Researcher: The target is a HicB family antitoxin from a type II toxin-antitoxin system of Lactobacillus helveticus.

Its sequence: MILYFEKFHKNSDNQYEVSFPDLEPYAATYGDTLEEAIQSAHDSLTGYLLTEEDFHEEVPTPTDDPEKFKLKEPNFLVPVQVDLQLEREKEENKLVKKKL

The starting nanobody: QLQLVESGGGLVQPGGSLRLSCEASGFTSSRYNSYWYRQAPGKQRELVAFINPFGGIDYADSVKGRFTISRDNAKNTVYLQMNSLRPEDTAIYYCAKFGKDGGRFRLYWGKGTPVTVSS

Structure prediction before any mutation:
């Protein structure tokens, strides 16, 4: 289980921009609604971490105190937790089903 | 089906320039990062440049000031302008982009375009 904070910013086009302060500028994404942005952020984080694991690359250690990010209103933080082993198993199961 | 097609590689003399292109098809969104990587013979793959959905850009130190990444979302194409090329830039250059296919979200890769810098 790995936890990173994601930062939300609503831009002038009413899209929700999502970045990961500990991973900047990697894994950044957006959604046209909050729900889409949350899903896109989970996908982007998961995909980035699995890719770095596949290439045996180190990732930055997560910041454990959100106050260290010094956010400006109205931006907000949401914690995102990823189980990389579970996500890899999900991918393998989908590939097997496609072949059947 | 997700596909990335690189073009623009070739043989060039030191100090020359090349412009690489990567055209994406089947990708449903511009909301994810795009990358250029390279791999020289006998070396590990290395990140060269990337661009995030908001236009944030970074480069490997070895190419800063010589290479420029850019993107045309209308054409689903990412570019790498390579100037002042050196023999150590010789590598296969790969573009990569996050995408989703059948619920699998991963970084997808092109086949690569070889670049040789030699007199």
């Amino acid at each position: 289980m790995i936890l990173y904070f994601e930062k939300f910013h609503k831009n002038s086009d009413n899209q929700y921009e999502v970045s990961f302060p500990d991973l900047e500028p990697y894994a950044a994404t957006y959604g046209d609604t909050l729900e889409e942005a949350i899903q896109s952020a989970h996908d982007s984080l998961t995909g980035y971490l699995l890719t770095e694991e596949d290439f045996h690359e180190e990732v930055p250690t997560p910041t454990d105190d959100p106050e260290k990010f010094k956010l400006k209103e109205p931006n907000f933080l949401v914690p995102v937790q990823v189980d990389l082993q579970l996500e890899r198993e999900k991918e393998e199961n989908k590939l097997v089903k496609k072949k059947l | 089906q997700l596909q990335l097609v690189e073009s623009g590689g070739g043989l060039v003399q030191p100090g020359g320039s090349l412009r690489l292109s990567c055209e994406a098809s089947g990708f449903t969104s511009s909301r994810y990062n795009s990358y250029w990587y390279r791999q020289a013979p006998g070396k590990q793959r290395e990140l060269v440049a990337f661009i995030n959905p908001f236009g944030g850009i970074d480069y490997a130190d070895s190419v800063k000031g010589r290479f420029t990444i850019s993107r045309d979302n209308a054409k689903n194409t990412v570019y790498l302008q390579m100037n002042s090329l050196r023999p150590e830039d010789t590598a296969i250059y790969y573009c990569a982009k996050f995408g989703k296919d059948g619920g699998r979200f991963r970084l997808y890769w092109g086949k690569g375009t070889p670049v040789t810098v030699s007199s």

Numbering runs sequentially along each chain, not by an antibody scheme. How does this design sit on the target?

Modeller: It has no reliable placement. All structures here are computer-generated, and the effects on binding are predicted from them rather than measured. Each step is compared with the parent, meaning the best design so far.

Researcher: In the binder's CDR2 loop, what does phenylalanine 54 to tyrosine do?

Modeller: The modelled interaction gets weaker. Tyrosine adds a hydroxyl to the ring, but neither version is placed well enough for contacts to explain the loss. Phe54 stays.

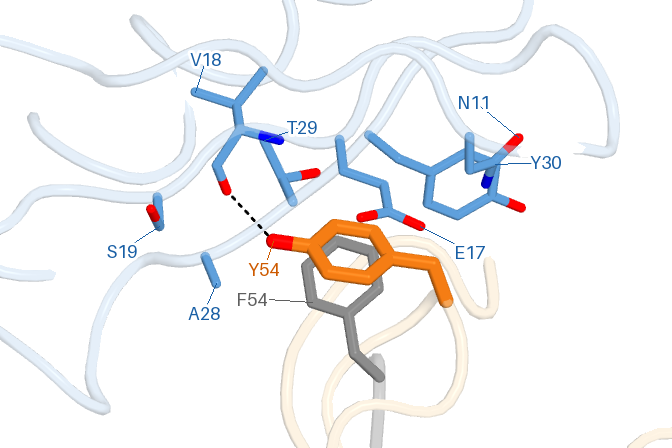
Phenylalanine 54 to tyrosine, with the old side chain gray, the new one orange and target residues, including Glu17, Ala28 and Tyr30, blue. In every panel, a dashed line is a polar contact in that particular model; the text goes by what most predictions agree on, which may be fewer bonds.

Researcher: And arginine 31 to leucine, in CDR1?

Modeller: That is expected to reduce affinity, so Arg31 stays. A positive side chain becomes hydrophobic, but with both poses uncertain, the cause is unclear.

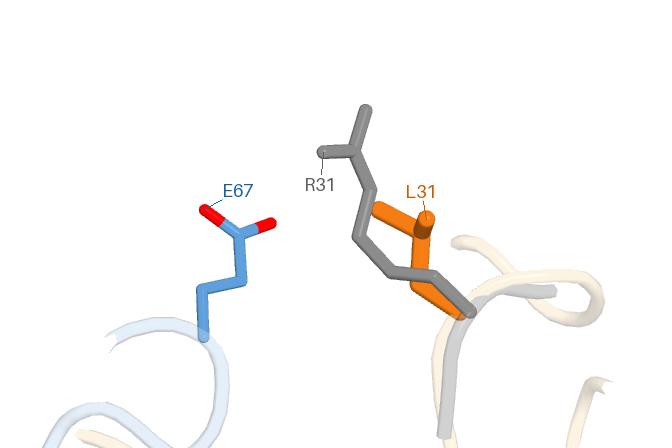
Arginine 31 to leucine near target Glu67, with the parent laid onto the variant's pose.

Researcher: What about phenylalanine 105 to arginine, in CDR3?

Modeller: The modelled interaction gets far stronger, and this becomes the parent. The previously unplaced binder now has a defined pose. Arg105 lies against target Asp43 and Thr46, forms salt bridges with Asp43, Glu87 and Glu91, and hydrogen-bonds through its backbone to Glu91. Its long, positive side chain probably suits this acidic cluster on the target's helices, whose charge phenylalanine cannot balance.

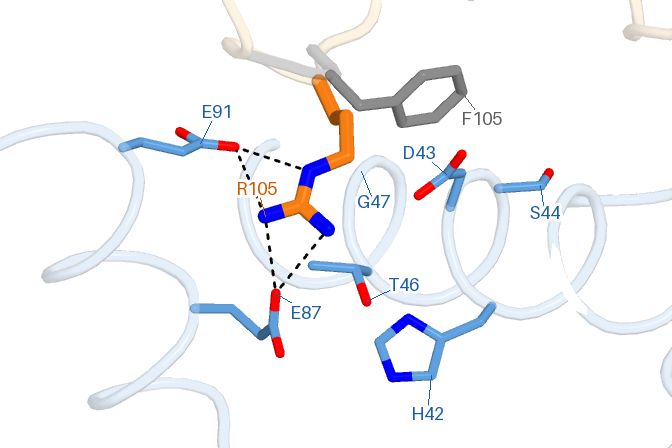
Phenylalanine 105 to arginine among target Asp43, Thr46, Glu87 and Glu91.

Researcher: How does phenylalanine 54 to lysine fare alongside arginine 106 to glutamine, in CDR3?

Modeller: It is far inferior by the score and is dropped. In the parent, Phe54 rests on target Glu17 and Ala28. Arg106 meets target Leu50 and Thr51 and forms salt bridges with Asp54 and Glu91, though it lies near the target's positive Arg88. The variant has no dependable pose, and losing either the ring or the arginine could be responsible.

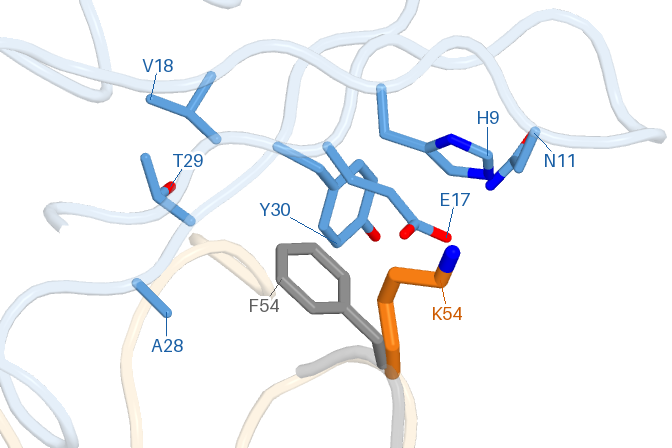
Phenylalanine 54 to lysine, laid onto the parent's pose near target Glu17 and Ala28.

Researcher: Take asparagine 33 to phenylalanine, in CDR1, with arginine 105 to tyrosine.

Modeller: This is expected to be a much weaker binder. The parent's Asn33 hydrogen-bonds to the backbone of target Pro25 and touches Ala28 in the same loop. Phenylalanine's side chain cannot make that bond, and tyrosine cannot supply Arg105's salt bridges. Either may explain why the placement becomes uncertain. The parent stands.

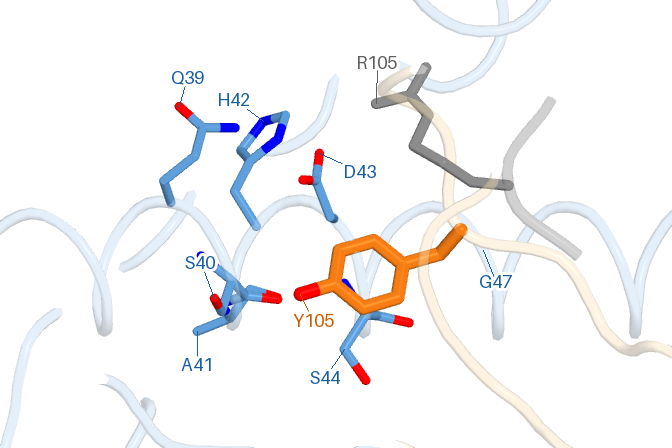
Arginine 105 to tyrosine, overlaid on the parent's pose near target His42, Asp43 and Ser44.

Researcher: What of asparagine 33 to tryptophan with arginine 106 to tyrosine?

Modeller: The pair is expected to reduce affinity sharply, and neither is kept. Bulky rings replace a small hydrogen-bonding group and a salt-bridging one, and no clear pose remains. Crowding at the target's loop is plausible, but so is the loss of charge.

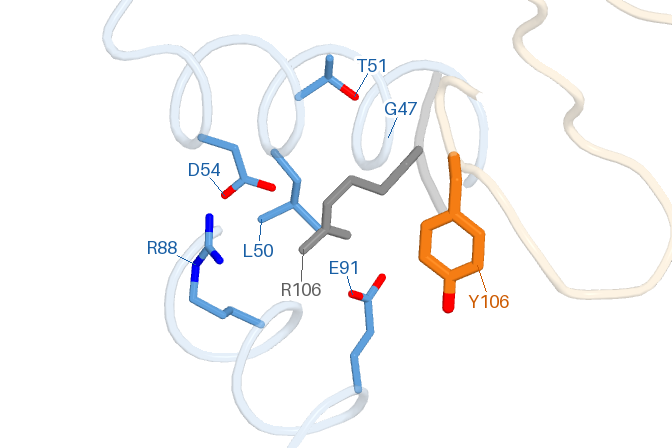
Arginine 106 to tyrosine, laid onto the parent's pose beside target Leu50, Thr51, Asp54 and Glu91.

Researcher: Suppose the step is arginine 105 to asparagine plus arginine 106 to glutamine.

Modeller: The modelled interaction gets much weaker, so both arginines stay. The binder loses its defined placement. These amides can hydrogen-bond but are shorter and neutral, which suggests that polarity alone cannot replace the salt bridges.

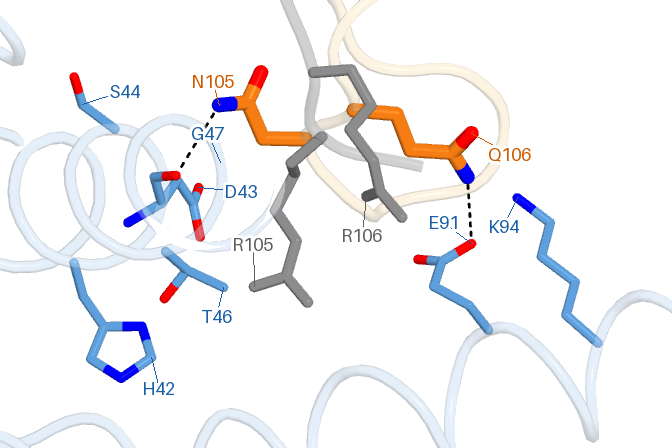
Arginine 105 to asparagine and arginine 106 to glutamine, with target Asp43, Thr46 and Glu91.

Researcher: And arginine 105 to tyrosine with arginine 106 to tyrosine?

Modeller: By the score, that is far inferior, and the parent is unchanged. Tyrosines offer broad surfaces for packing, yet no trustworthy pose emerges. Bulk apparently does not substitute for positive charge here, though the separate shares of these positions are unknown.

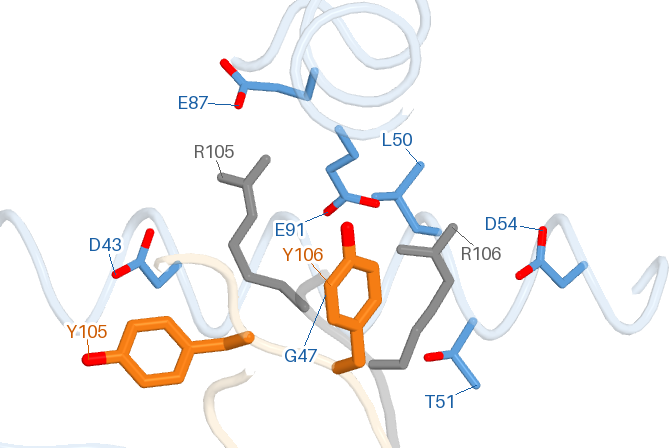
Arginine 105 to tyrosine and arginine 106 to tyrosine, overlaid on the parent's pose near target Asp43, Asp54 and Glu91.

Researcher: In CDR2, what comes of proline 53 to isoleucine with glycine 55 to aspartate?

Modeller: Together they are expected to enhance affinity, and both carry forward. Ile53 covers target Ala28, Thr29 and Tyr30, as proline does, while position 55 makes no lasting contact in either form. The differences lie nearby. Binder Asn33 gains a hydrogen bond to the backbone of target Ala28, and binder Phe50 and Asn52 settle against target Tyr26 and Ala28, respectively. Binder Arg31 loses hydrogen bonds to target Thr29 and Tyr30, and binder Tyr32 leaves Thr29. The loops may seat better overall, but neither replacement can be credited alone.

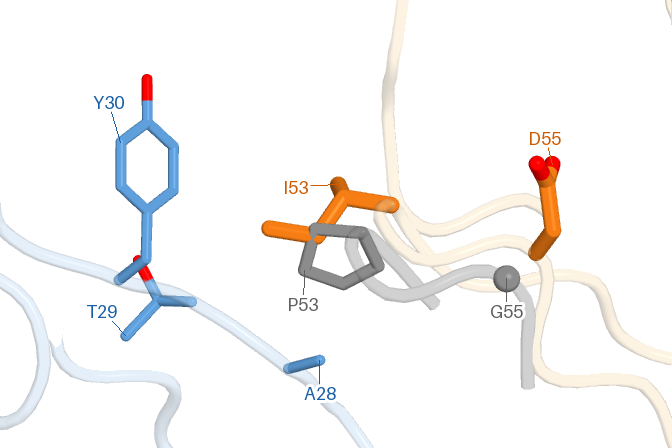
Proline 53 to isoleucine and glycine 55 to aspartate, with target Ala28, Thr29 and Tyr30.

Researcher: What does phenylalanine 54 to serine do with arginine 105 to serine?

Modeller: A far weaker binder is expected, so the parent stays. There, Phe54 spans target Glu17, Ala28, Thr29 and Tyr30, while Arg105 holds the acidic cluster. Serine is probably too small for either role, and the variant cannot be placed reliably.

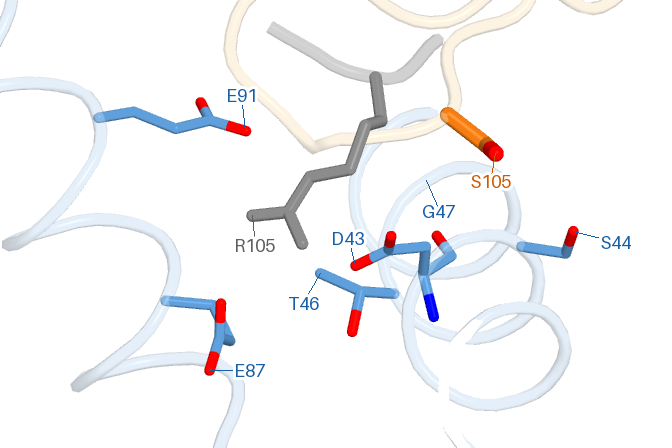
Arginine 105 to serine, laid onto the parent's pose near target Asp43, Glu87 and Glu91.

Researcher: And phenylalanine 54 to histidine alone?

Modeller: The modelled interaction gets far weaker, and Phe54 is retained. Its packing around target Glu17 and Ala28 gives way to an uncertain pose. Histidine is also aromatic, but smaller and more polar, so this surface seems to prefer a nonpolar ring. That fits the earlier tyrosine result too.

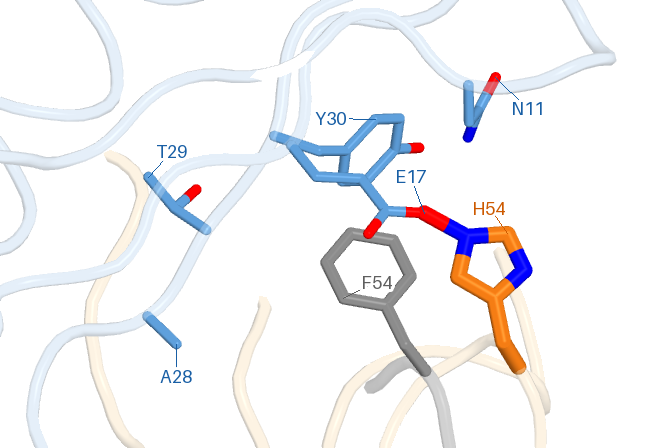
Phenylalanine 54 to histidine beside target Glu17, Ala28, Thr29 and Tyr30.

Researcher: How about phenylalanine 54 to serine with leucine 107 to lysine, in CDR3?

Modeller: That is expected to reduce affinity greatly and is set aside. The parent's Leu107 leans on target Thr51 and hydrogen-bonds to it through its own backbone. The variant puts a charge there, removes Phe54's ring and has no settled pose. Lysine's own effect cannot be separated out.

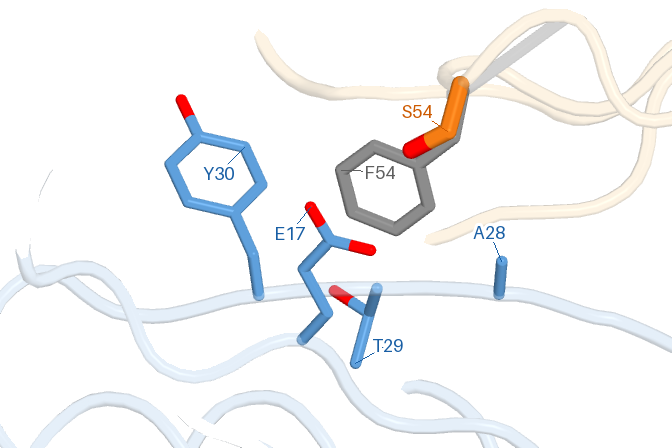
Phenylalanine 54 to serine, overlaid on the parent's pose near target Glu17, Ala28 and Tyr30.

Researcher: What follows from serine 29 to leucine, in CDR1, with phenylalanine 98 to tryptophan, in CDR3?

Modeller: This is expected to be a stronger binder and becomes the parent. Binder position 29 has no persistent contact before or after. Phe98 lies against target Ser44, Gly47 and Tyr48, whereas Trp98 covers Asp43, Ser44 and Gly47. Binder Arg106 meanwhile loses its packing with target Leu50 and its salt bridge to Asp54. A broader ring may suit the helix face left open by small serine and glycine residues, although the pairing leaves tryptophan's role unproven.

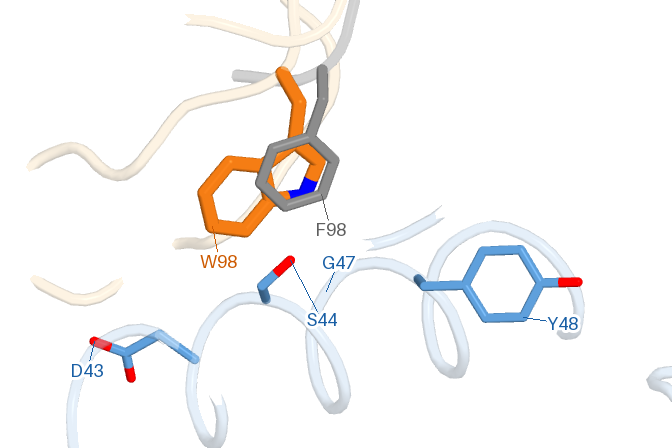
Phenylalanine 98 to tryptophan with target Asp43, Ser44, Gly47 and Tyr48.

Researcher: Consider phenylalanine 54 to histidine with lysine 100 to arginine, in CDR3.

Modeller: The result is inferior by the score and is not kept. His54 still touches target Glu17 and gains hydrogen bonds to the backbone of Val18 and Thr29, but loses phenylalanine's contact with Ala28. Arg100 preserves lysine's packing and salt bridge with target Asp43. The new bonds may not repay the cost of taking a polar ring out of water.

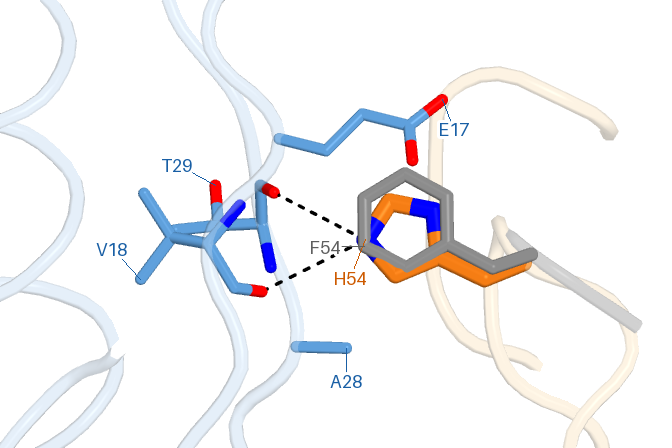
Phenylalanine 54 to histidine with target Glu17, Val18, Ala28 and Thr29.

Researcher: And asparagine 33 to proline with lysine 100 to arginine?

Modeller: The modelled interaction gets weaker, leaving the parent in place. Pro33 loses asparagine's hydrogen bond to the backbone of target Ala28 and makes no stable contact. Arg100 keeps the salt bridge to target Asp43 but not the packing. Binder Ile53 also leaves Ala28, while Phe54 gains target Thr29. Proline's inability to donate a hydrogen bond may contribute.

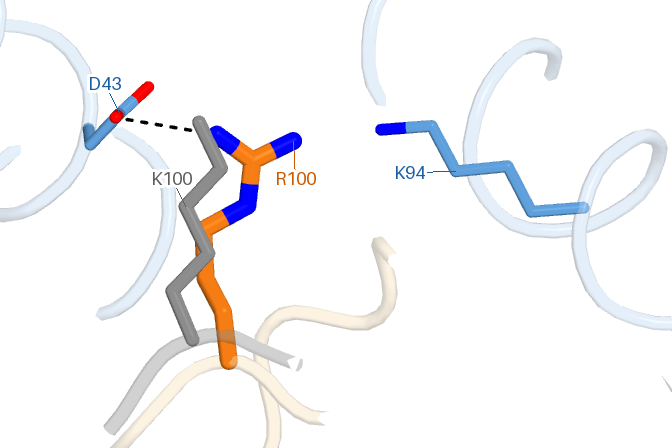
Lysine 100 to arginine near target Asp43 and Lys94.

Researcher: What happens with isoleucine 53 to proline and arginine 105 to tyrosine?

Modeller: Affinity is expected to fall steeply, so neither carries forward. Pro53 keeps target Tyr30 but loses Ala28 and Thr29, although binder Arg31 gains Tyr30 and Phe54 gains Thr29 and Tyr30. Tyr105 spreads over target Asp43, Thr46, Gly47 and Leu50, hydrogen-bonding to Asp43 and, through its backbone, to Glu91. Arginine's salt bridges are gone, and the added contacts apparently cannot compensate.

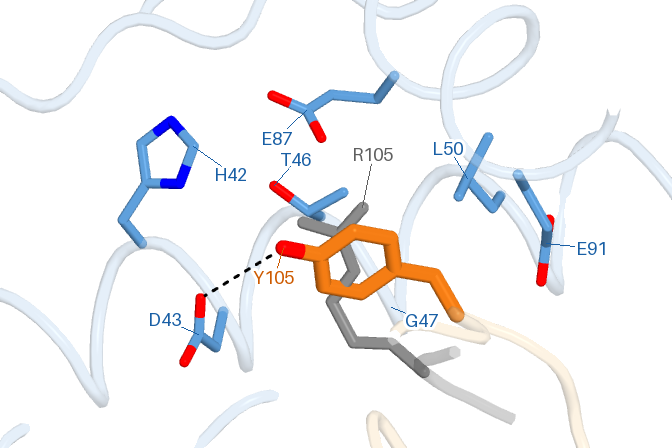
Arginine 105 to tyrosine among target Asp43, Thr46, Leu50, Glu87 and Glu91.

Researcher: How do isoleucine 53 to methionine and leucine 107 to tyrosine fare?

Modeller: They are far inferior by the score and are dropped. Met53 keeps target Thr29 and Tyr30 but loses Ala28, while Tyr107 touches target Thr51 as leucine does. Binder Arg105 slips off target Thr46, and binder Tyr35 and Arg45 gain target Tyr26 and Phe55, respectively. These modest shifts do not explain so large a loss.

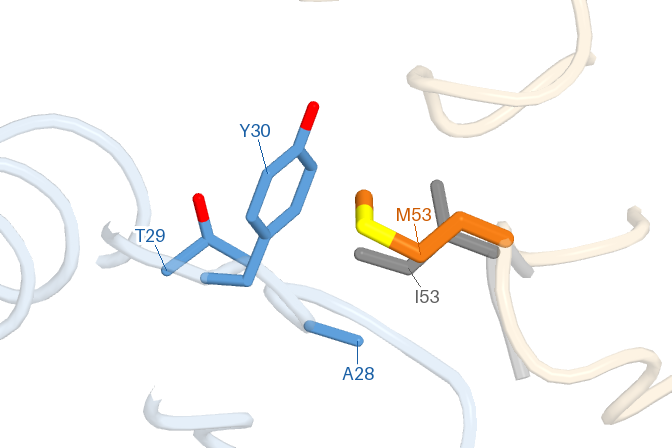
Isoleucine 53 to methionine beside target Ala28, Thr29 and Tyr30.

Researcher: What about arginine 31 to tryptophan with asparagine 33 to tyrosine?

Modeller: That is expected to be a much weaker binder, and the parent stays. Its Arg31 only grazes target Tyr30, while Asn33 bonds to the backbone of target Ala28. The variant has no convincing placement, perhaps because large rings crowd this close approach.

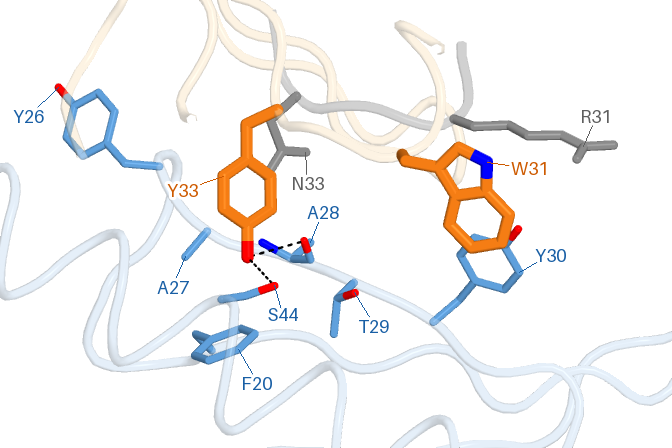
Arginine 31 to tryptophan and asparagine 33 to tyrosine, with target Tyr26, Ala28 and Tyr30.

Researcher: Which design is best overall?

Modeller: The one combining serine 29 to leucine, proline 53 to isoleucine, glycine 55 to aspartate, phenylalanine 98 to tryptophan and phenylalanine 105 to arginine. It is expected to bind far more strongly than the start, and its interface is predicted with moderate confidence.

Its sequence: QLQLVESGGGLVQPGGSLRLSCEASGFTLSRYNSYWYRQAPGKQRELVAFINIFDGIDYADSVKGRFTISRDNAKNTVYLQMNSLRPEDTAIYYCAKWGKDGGRRRLYWGKGTPVTVSS

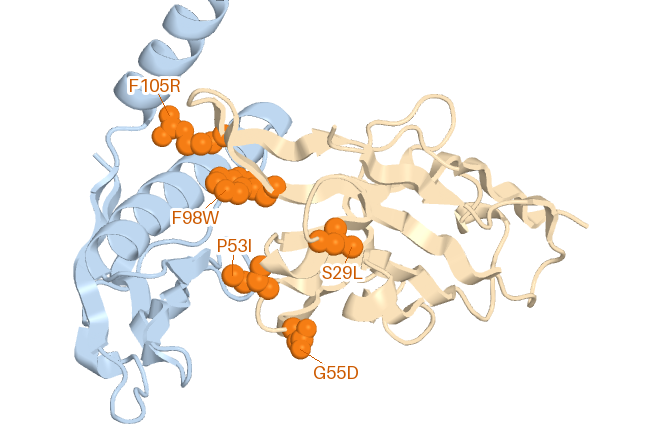
The whole final complex, with the target pale blue, the binder pale orange and side chains that differ from the start as orange spheres.

Researcher: So what does this target want from a binder?

Modeller: The predictions favor positive charge facing its acidic helices. Binder Arg105, reaching target Asp43, Glu87 and Glu91, has the clearest support, and Lys100 also pairs with Asp43. Alongside, binder Trp98 lays a broad ring over target Ser44 and Gly47, and Leu107 rests on Thr51.

At the target's loop and strands, they favor hydrophobic Ile53 and Phe54, with small amides, Asn33 and Asn52, bonding to the target's backbone. Ile53 and Trp98 each arrive with another replacement, so their individual value is less certain. Further out, binder Leu47, Phe50 and Asp58 meet target Tyr26, and framework Tyr37 and Trp109 meet target Phe55, though no step varies them.

The predictions argue against a neutral residue at binder position 105 or a more polar one at 54. From paired replacements only, they also discourage rings at 33 and replacing Arg106 or Leu107. Extra contacts are not enough when they come at the expense of matching charge or nonpolar packing.